Side-chain recognition between a nanobody and a DUF488 protein

The target was a DUF488 domain-containing protein from Cyanobacteriota, possibly one domain of a longer chain. Its site comprised helices and adjoining loops that mixed charged and hydrophobic side chains.

Target sequence: MLTSYYAVTPPETPGAICISRGMPHRTRYRRYWPLAPGKWFKSVSRATYLSRYRTILDALDPERVWAELYELAAGAEPILLCFESPQGFCHRRLAARWLASNLGVTVPEGRLENGRRITVAPW

Starting nanobody: EVQLVESGGGLVQAGESLRLSCAASGSTSNILEMGWYRQPPGKQREGVAAITRSGYTSYAESVKGRFAISKANAKNTVYLQMNSLRPEDTAVYYCKVIHNGREYWGQGTQVTVSS

Computed backbone of the complex, before any changes:
């Protein structure tokens, strides 16, 4: 399982999953709503964002989320997508850390190039 | 560390069934997930089915309704019941275990489905 962002992940990419509230115009990514932030995501401070997103994660079962993401990825390894580049703030990093800490797995930032996984950050 | 022993592969005709087994041994407490991947001829390895410690399952779309994953907790063994086999299911099937943040892989077992 990876995190990545839309600019480097075409919609046809195996395992590509939208976890943001929106997606790029004229694209059709598979969507996993339970990891999306609330409608507040543009209108709050970073501190409030972190607190509210933690409340979303606290309501989820990490093993169920893991299984549902793999199901949605249809036999590929899941790639969790938001808009921001790796230097930008994004909830995908919080979701990755939450999965890693609860399940004892790694969910690094990366991308696919010619079917090959390239890791950019371990989070 | 975890050691994996796979069994149940072979040559079958289309429409027949096979059951794969994978037994995990060694340091097996708190295994997060057990599952199956396959590598078809000339293709990349792909996920087939997995089952978590708590019993949540996942399946590749191409195998839903035909394959069933199950486990025997007391034996640290995962099973893949493969029904209604098709020539496109021909692959080397690998067991995968996730334990303590590490992935462990079996040696693979060949499944060949003739038309």
């Amino acid at each position: 399982m990876l995190t990545s962002y839309y600019a480097v992940t075409p919609p046809e990419t195996p395992g590509a999953i939208c976890i943001s509230r929106g997606m790029p115009h004229r694209t059709r990514y598979r969507r996993y709503w339970p990891l999306a932030p609330g409608k507040w995501f543009k209108s709050v401070s970073r501190a409030t964002y972190l607190s509210r997103y933690r409340t979303i994660l606290d309501a989820l079962d990490p093993e169920r989320v893991w299984a549902e993401l793999y199901e949605l990825a249809a036999g590929a390894e899941p790639i969790l997508l938001c808009f921001e580049s790796p230097q930008g703030f994004c909830h995908r990093r919080l979701a990755a850390r939450w999965l890693a800490s609860n399940l004892g797995v790694t969910v690094p930032e990366g991308r696919l190039e010619n079917g090959r996984r390239i890791t950019v950050a371990p989070w | 560390e975890v050691q994996l022993v796979e069994s149940g592969g072979g040559l079958v005709q289309a429409g027949e069934s096979l059951r794969l087994s994978c037994a995990a041994s060694g340091s097996t407490s708190n295994i997060l997930e057990m599952g199956w991947y396959r590598q078809p001829p000339g293709k990349q390895r792909e996920g087939v089915a997995a089952i978590t410690r708590s019993g949540y399952t996942s399946y590749a779309e191409s195998v839903k309704g035909r394959f069933a994953i199950s486990k025997a907790n007391a034996k640290n063994t995962v099973y893949l019941q493969m029904n209604s086999l098709r020539p496109e299911d021909t692959a080397v099937y690998y067991c995968k275990v996730i334990h303590n943040g590490r992935e462990y892989w079996g040696q693979g077992t060949q499944v060949t489905v003739s038309s």

All structures and outcomes described here were computed predictions, and none was measured. Residues are numbered sequentially along each chain, not by an antibody scheme.

Initially, the binder's CDR2 loop surrounded target Glu63, CDR1 reached target Trp66 and Leu103, and CDR3 paired with the backbone of target Gly104. The framework met target Glu71, Gly75 and Glu77. Each variant was made from, and compared with, the best binder so far, called the working design.

The first variant combined p.Tyr56Phe, p.Tyr59His and p.Gly101Tyr, and was a comparable predicted binder. It docked differently: binder residue 56 left target Asp61, Glu63 and Arg64 for Glu84, and residue 59 grazed target Gln87 and Gly88 instead of Glu71. Binder residue 101 exchanged its bond to target Gly104 for packing along Ala7 to Pro10. The new arrangement offered no advantage, and the starting design stayed.

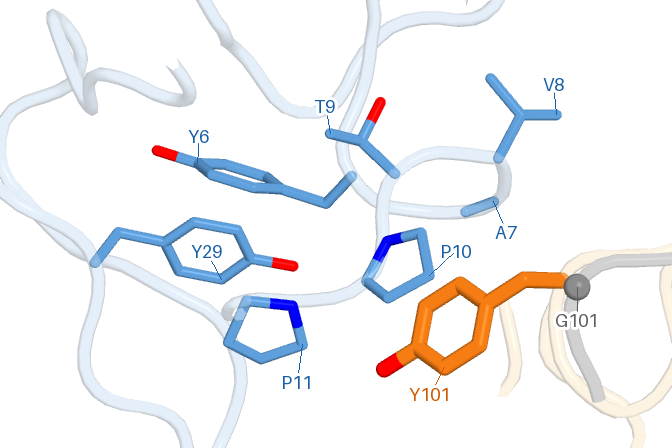
The p.Gly101Tyr substitution near target Ala7 to Pro10, with the old binder laid onto the new pose (old side chain gray, new orange, target blue). Dashes in these pictures mark polar contacts in a single prediction; the discussion ignores those that don't recur across predictions.

The substitution p.Ser54Asn gave a better predicted binder and was kept. Like serine, asparagine hydrogen-bonded to target Glu63 through both backbone and side chain, but it also packed against that residue. The larger amide probably added contact without sacrificing polar complementarity.

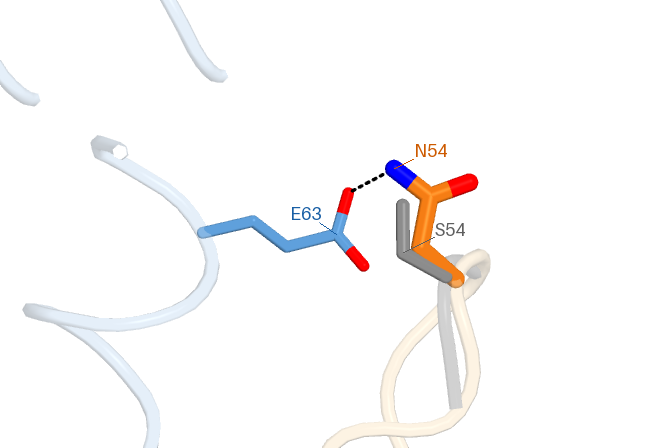
The p.Ser54Asn substitution beside target Glu63.

With p.Gly101Lys, the nanobody became a better predicted binder. This CDR3 position retained its backbone hydrogen bond to target Gly104 and now rested against it too. No salt bridge appeared, suggesting that lysine helped through packing. It joined Asn54 in the working design.

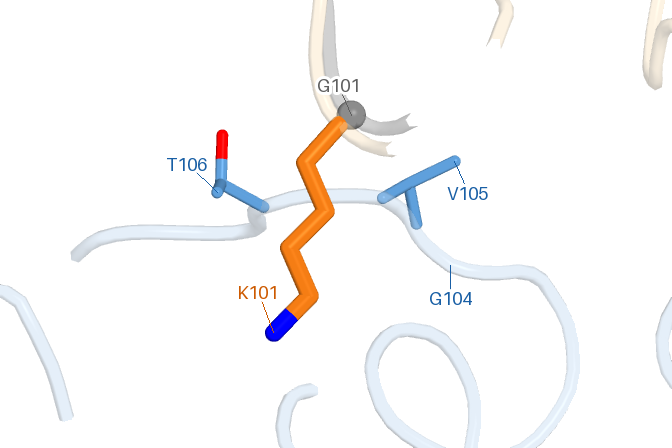
The p.Gly101Lys substitution beside target Gly104, Val105 and Thr106.

Combining p.Asn54Arg, p.Tyr56Arg and p.Asn100Trp produced a far poorer predicted binder, with no reliable placement on the target. Binder Asn54 and Tyr56 had hydrogen-bonded to target Glu63 and Asp61 respectively, while Asn100 only skimmed target Gly104. Despite their complementary charge, the arginines may have been too long, although the tryptophan could also have contributed.

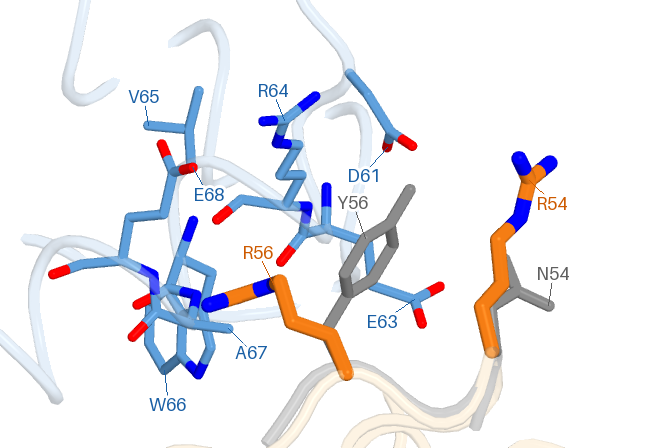
The p.Tyr56Arg and p.Asn54Arg substitutions, laid onto the earlier pose near target Asp61, Glu63 and Arg64.

The p.Thr52Lys variant was a much poorer predicted binder. Threonine had nestled against target Glu63 and hydrogen-bonded to it, whereas the lysine variant could not be docked with confidence. A compact hydroxyl-bearing residue apparently suited this CDR2 position better than a long cation.

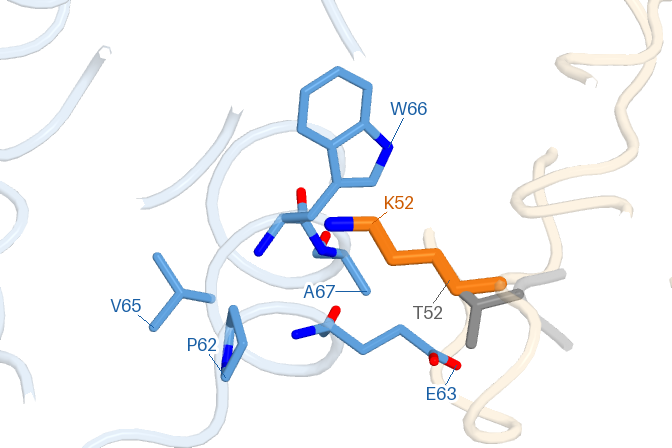
The p.Thr52Lys substitution, laid onto the earlier pose near target Glu63, Trp66 and Ala67.

Together, p.Leu32Glu, p.Gly55Thr and p.Ile98Val made a far poorer predicted binder whose position was uncertain. Binder Leu32 had lain against target Glu63 and Leu103, and binder Ile98 against target Trp66, while Gly55 made little contact. Placing a carboxylate near target Glu63 was plausibly repulsive, but that change was not isolated.

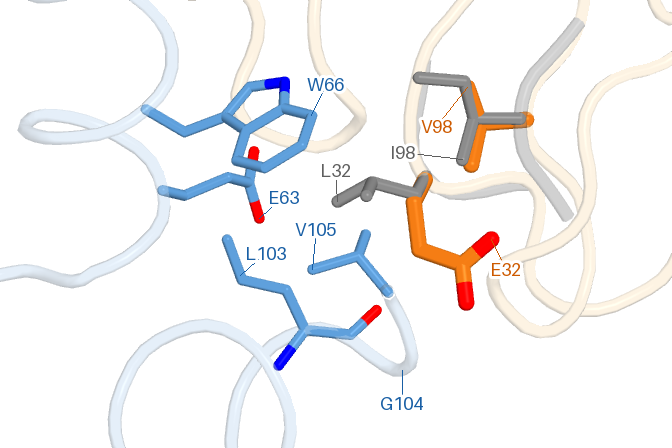
The p.Leu32Glu and p.Ile98Val substitutions, laid onto the earlier pose near target Glu63, Trp66 and Leu103.

A variant carrying p.Asn54Thr, p.Gly55Leu and p.Tyr56Trp was a much poorer predicted binder, and no dependable complex emerged. These consecutive CDR2 residues had faced target Asp61, Glu63, Arg64 and Ala67. Added branching and bulk, or the loss of glycine's flexibility, may have distorted the loop.

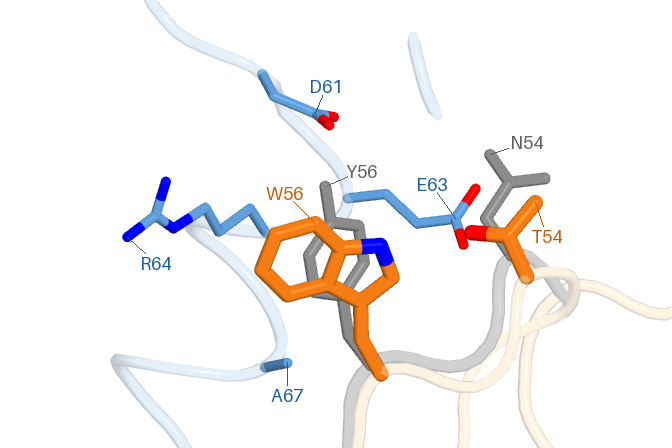
The p.Tyr56Trp and p.Asn54Thr substitutions, laid onto the earlier pose near target Asp61, Glu63 and Arg64.

Introducing p.Thr52His, p.Arg53Lys and p.Ser58Tyr yielded a far poorer predicted binder without a credible pose. Binder Thr52 had hydrogen-bonded to target Glu63, and Arg53 had given it a backbone bond and a salt bridge. Binder Ser58 had touched target Tyr70 and Glu71. Disruption around the glutamate was plausible, though the three effects could not be separated.

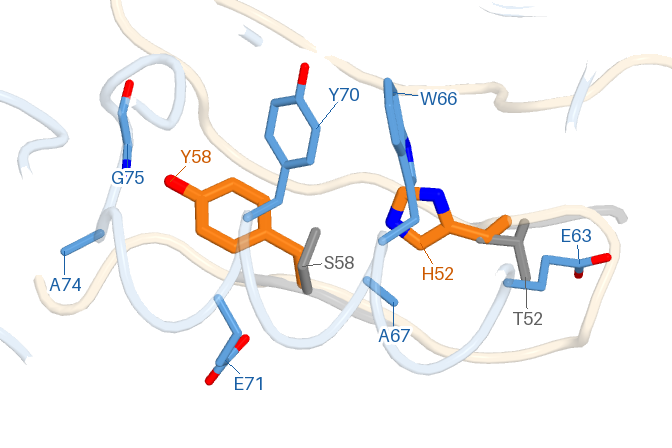
The p.Ser58Tyr and p.Thr52His substitutions, laid onto the earlier pose near target Glu63, Tyr70 and Glu71.

After p.Asn100Lys, predicted binding was essentially unchanged. Both side chains merely brushed target Gly104, consistent with a peripheral CDR3 position. The working design kept asparagine.

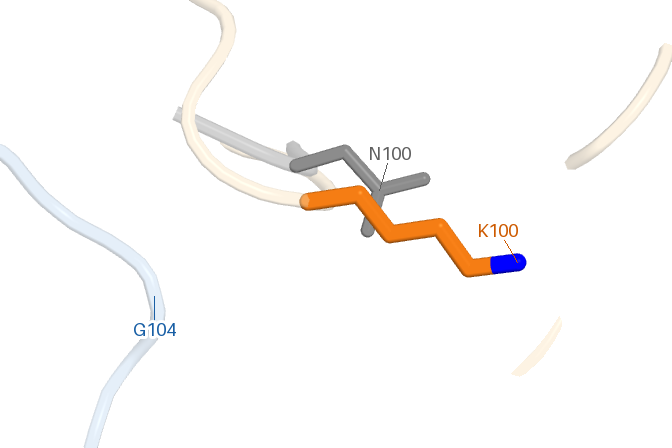
The p.Asn100Lys substitution beside target Gly104.

The combination of p.Glu33Gln, p.Asn54Gly and p.Lys101Gly was a poorer predicted binder. Glutamine preserved the hydrogen bond to target Trp66, but the glycines retained only backbone bonds to target Glu63 and Gly104. Binder Leu32 and Tyr56 also lost packing against target Glu63 and Asp61 respectively. This general thinning of contact probably explained the decline.

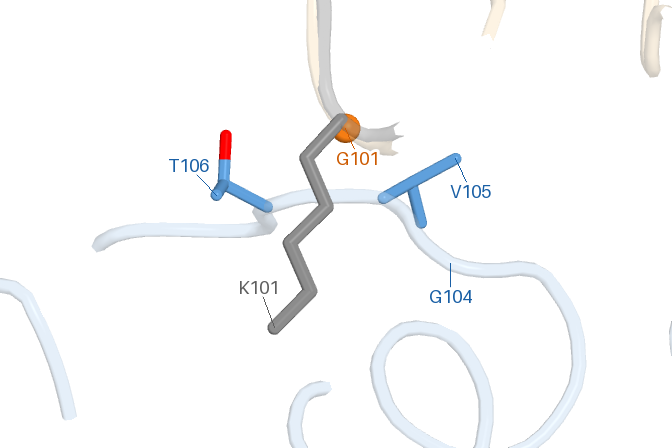
The p.Lys101Gly substitution beside target Gly104, Val105 and Thr106.

When p.Leu32Phe accompanied p.Glu33Gln and p.Lys101Gly, the result was a better predicted binder. Phenylalanine kept leucine's contacts with target Glu63 and Leu103 and extended to Trp66 and Val105, while glutamine still bonded to target Trp66. Broader hydrophobic coverage may have outweighed losing the lysine's packing and the salt bridge from binder Arg53 to target Glu63. All three substitutions were carried forward.

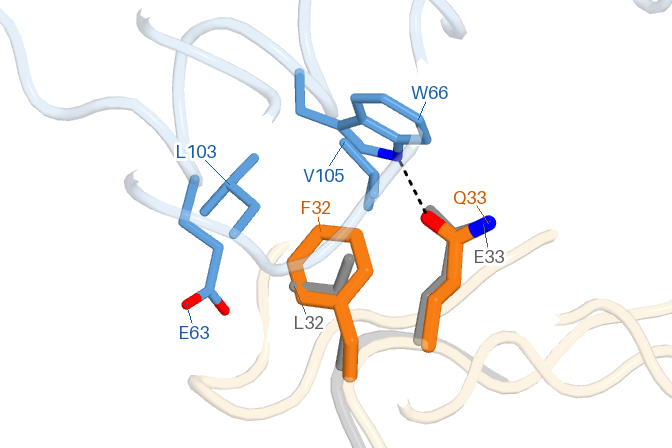
The p.Leu32Phe and p.Glu33Gln substitutions beside target Glu63, Trp66, Leu103 and Val105.

With p.Gln33Phe, p.Gly55Leu and p.Tyr56Asp, the nanobody was a far poorer predicted binder and could not be reliably positioned. Phenylalanine could not reproduce glutamine's hydrogen bond to target Trp66, and leucine replaced a flexible glycine. Aspartate brought negative charge toward target Asp61 and Glu63, where an aromatic ring had lain. Any of these might have been responsible.

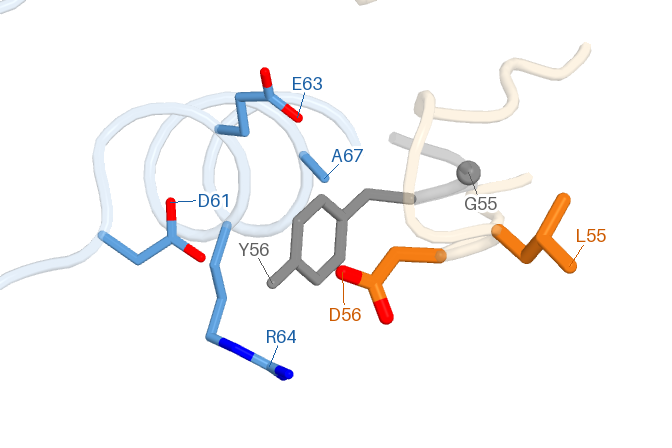
The p.Tyr56Asp and p.Gly55Leu substitutions with target Asp61, Glu63, Arg64 and Ala67.

The set p.Phe32Leu, p.Tyr56Phe and p.Ser58Thr gave a much poorer predicted binder. Binder residue 32 lost target Trp66 and Val105, and residue 56, lacking its hydroxyl, no longer bonded to target Asp61. Threonine traded target Tyr70 for Ala67. Backbone bonds from binder Arg53 to target Glu63 and binder Tyr59 to target Glu71 also disappeared, and new salt bridges evidently did not compensate.

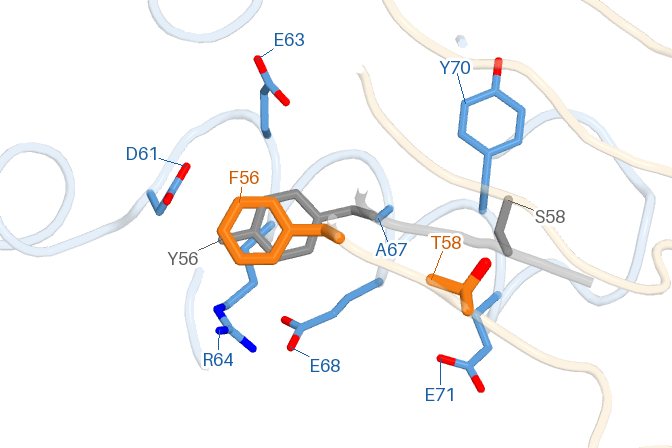
The p.Tyr56Phe and p.Ser58Thr substitutions beside target Asp61, Arg64, Ala67 and Glu71.

A variant bearing p.Thr52Ile, p.Asn100Arg and p.Gly101Phe was a far poorer predicted binder. Isoleucine lay against target Trp66 and Ala67 instead of bonding to Glu63, which also lost its backbone bonds from binder Arg53 and Asn54. The new arginine remained peripheral and the phenylalanine gained packing on target Gly104 and Val105, leaving position 52 the likeliest cause.

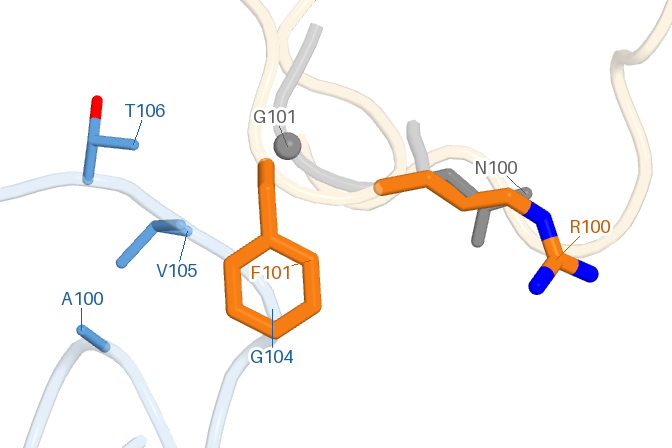
The p.Gly101Phe and p.Asn100Arg substitutions beside target Gly104, Val105 and Thr106.

Making p.Tyr56Leu, p.Thr57Asp and p.Ile98Met together produced a much poorer predicted binder. Leucine kept most of tyrosine's packing but lost target Asp61, and the backbone bond from binder Arg53 to target Glu63 vanished. Aspartate sat marginally beside target Glu71, a like charge. These polar costs seemingly exceeded any benefit from methionine's closer fit to target Trp66 and Val105.

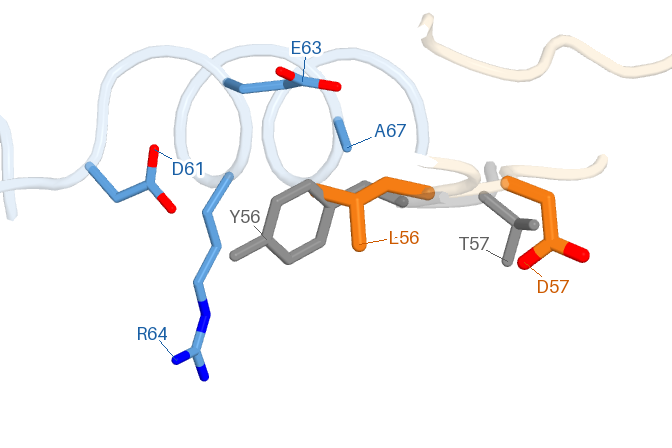
The p.Tyr56Leu and p.Thr57Asp substitutions beside target Asp61, Glu63, Arg64 and Ala67.

On its own, p.Phe32Leu made a poorer predicted binder. Leucine reached target Trp66 and Leu103 but not Glu63 or Val105. Binder Arg53 and Lys96 gained salt bridges to target Glu63 and Glu77 respectively, although binder Glu103 also approached the latter acid. This reversion isolated phenylalanine's benefit. It also implied that changes at 56 or 58 had deepened the larger loss when they accompanied it.

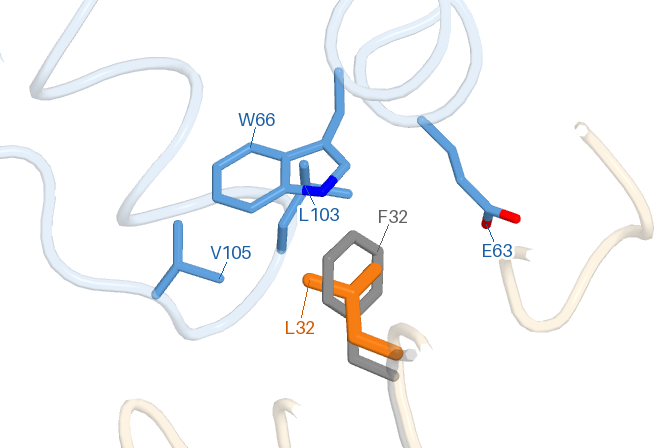
The p.Phe32Leu substitution beside target Glu63, Trp66, Leu103 and Val105.

The single substitution p.Thr52Leu yielded a far poorer predicted binder. Like isoleucine, leucine exchanged the bond to target Glu63 for contact with Trp66 and Ala67. Binder Arg53 and Asn54 lost their backbone bonds to that glutamate, and binder Tyr56 its bond to target Asp61. Threonine therefore appeared to support the whole CDR2 network.

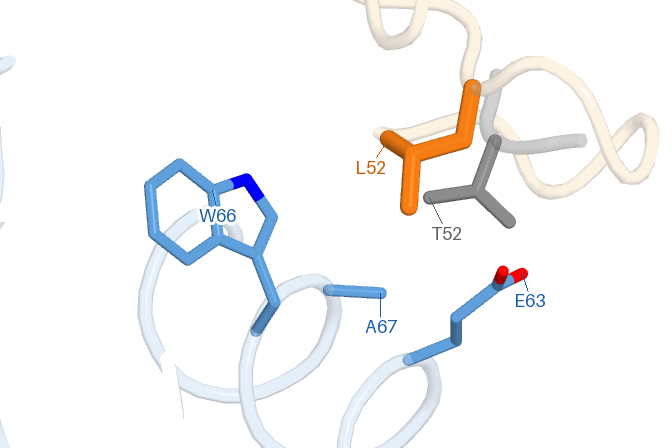
The p.Thr52Leu substitution beside target Glu63, Trp66 and Ala67.

Combining p.Gln33Glu, p.Ser58Tyr and p.Gly101Lys gave a better predicted binder, and all three were kept. Glutamate maintained the bond to target Trp66, tyrosine added target Ala67 to serine's contacts with Tyr70 and Glu71, and lysine lay along target Gly104 and Val105. Binder Ile98 settled against target Trp66, while binder Tyr56 relinquished target Ala67. Wider packing probably helped, though no substitution could take sole credit.

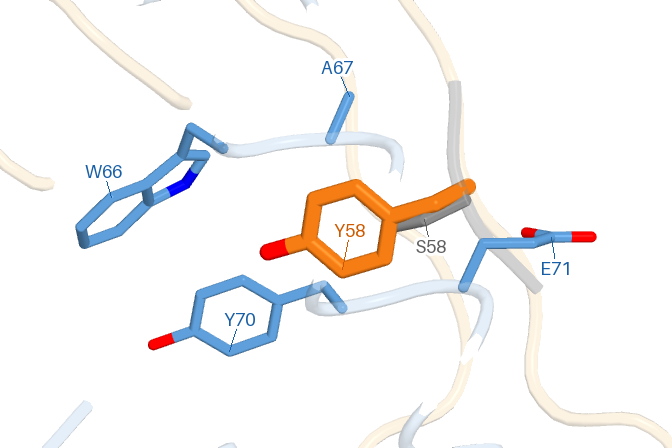
The p.Ser58Tyr substitution beside target Trp66, Ala67, Tyr70 and Glu71.

This last variant was the best overall, a far better predicted binder than the start, with a confidently modelled interface. Its net changes were p.Leu32Phe, p.Ser54Asn, p.Ser58Tyr and p.Gly101Lys.

Final nanobody: EVQLVESGGGLVQAGESLRLSCAASGSTSNIFEMGWYRQPPGKQREGVAAITRNGYTYYAESVKGRFAISKANAKNTVYLQMNSLRPEDTAVYYCKVIHNKREYWGQGTQVTVSS

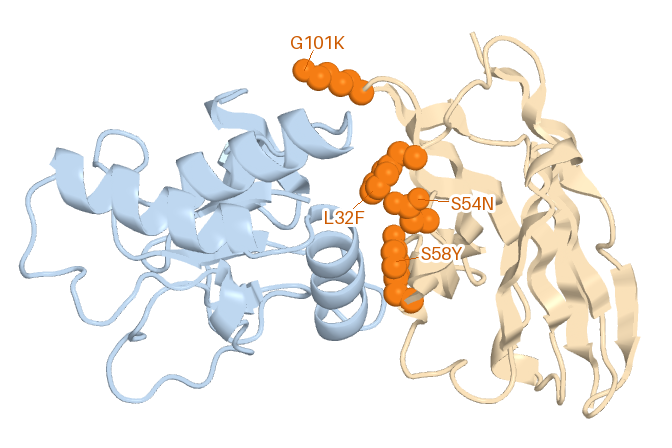
The final complex, with the target pale blue, the binder pale orange and side chains differing from the start as orange spheres.

The predictions favored a binder that surrounded target Glu63 with hydrogen bonds, using a compact threonine at binder position 52, the backbone at 53 and asparagine at 54. They also favored phenylalanine at 32 over the hydrophobic patch of target Trp66, Leu103 and Val105, and lysine at 101 along target Gly104. Tyrosine at 56 seemed suited to target Asp61 and tyrosine at 58 to the neighboring helix, although neither was changed alone. Either glutamate or glutamine at 33 could bond to target Trp66.

The predictions disfavored longer or hydrophobic residues at binder position 52, as well as combinations that crowded positions 54 to 56 or put acids at 32, 56 or 57. Extra salt bridges did not rescue variants that lost CDR2 hydrogen bonds. The favored designs added packing while leaving that network intact.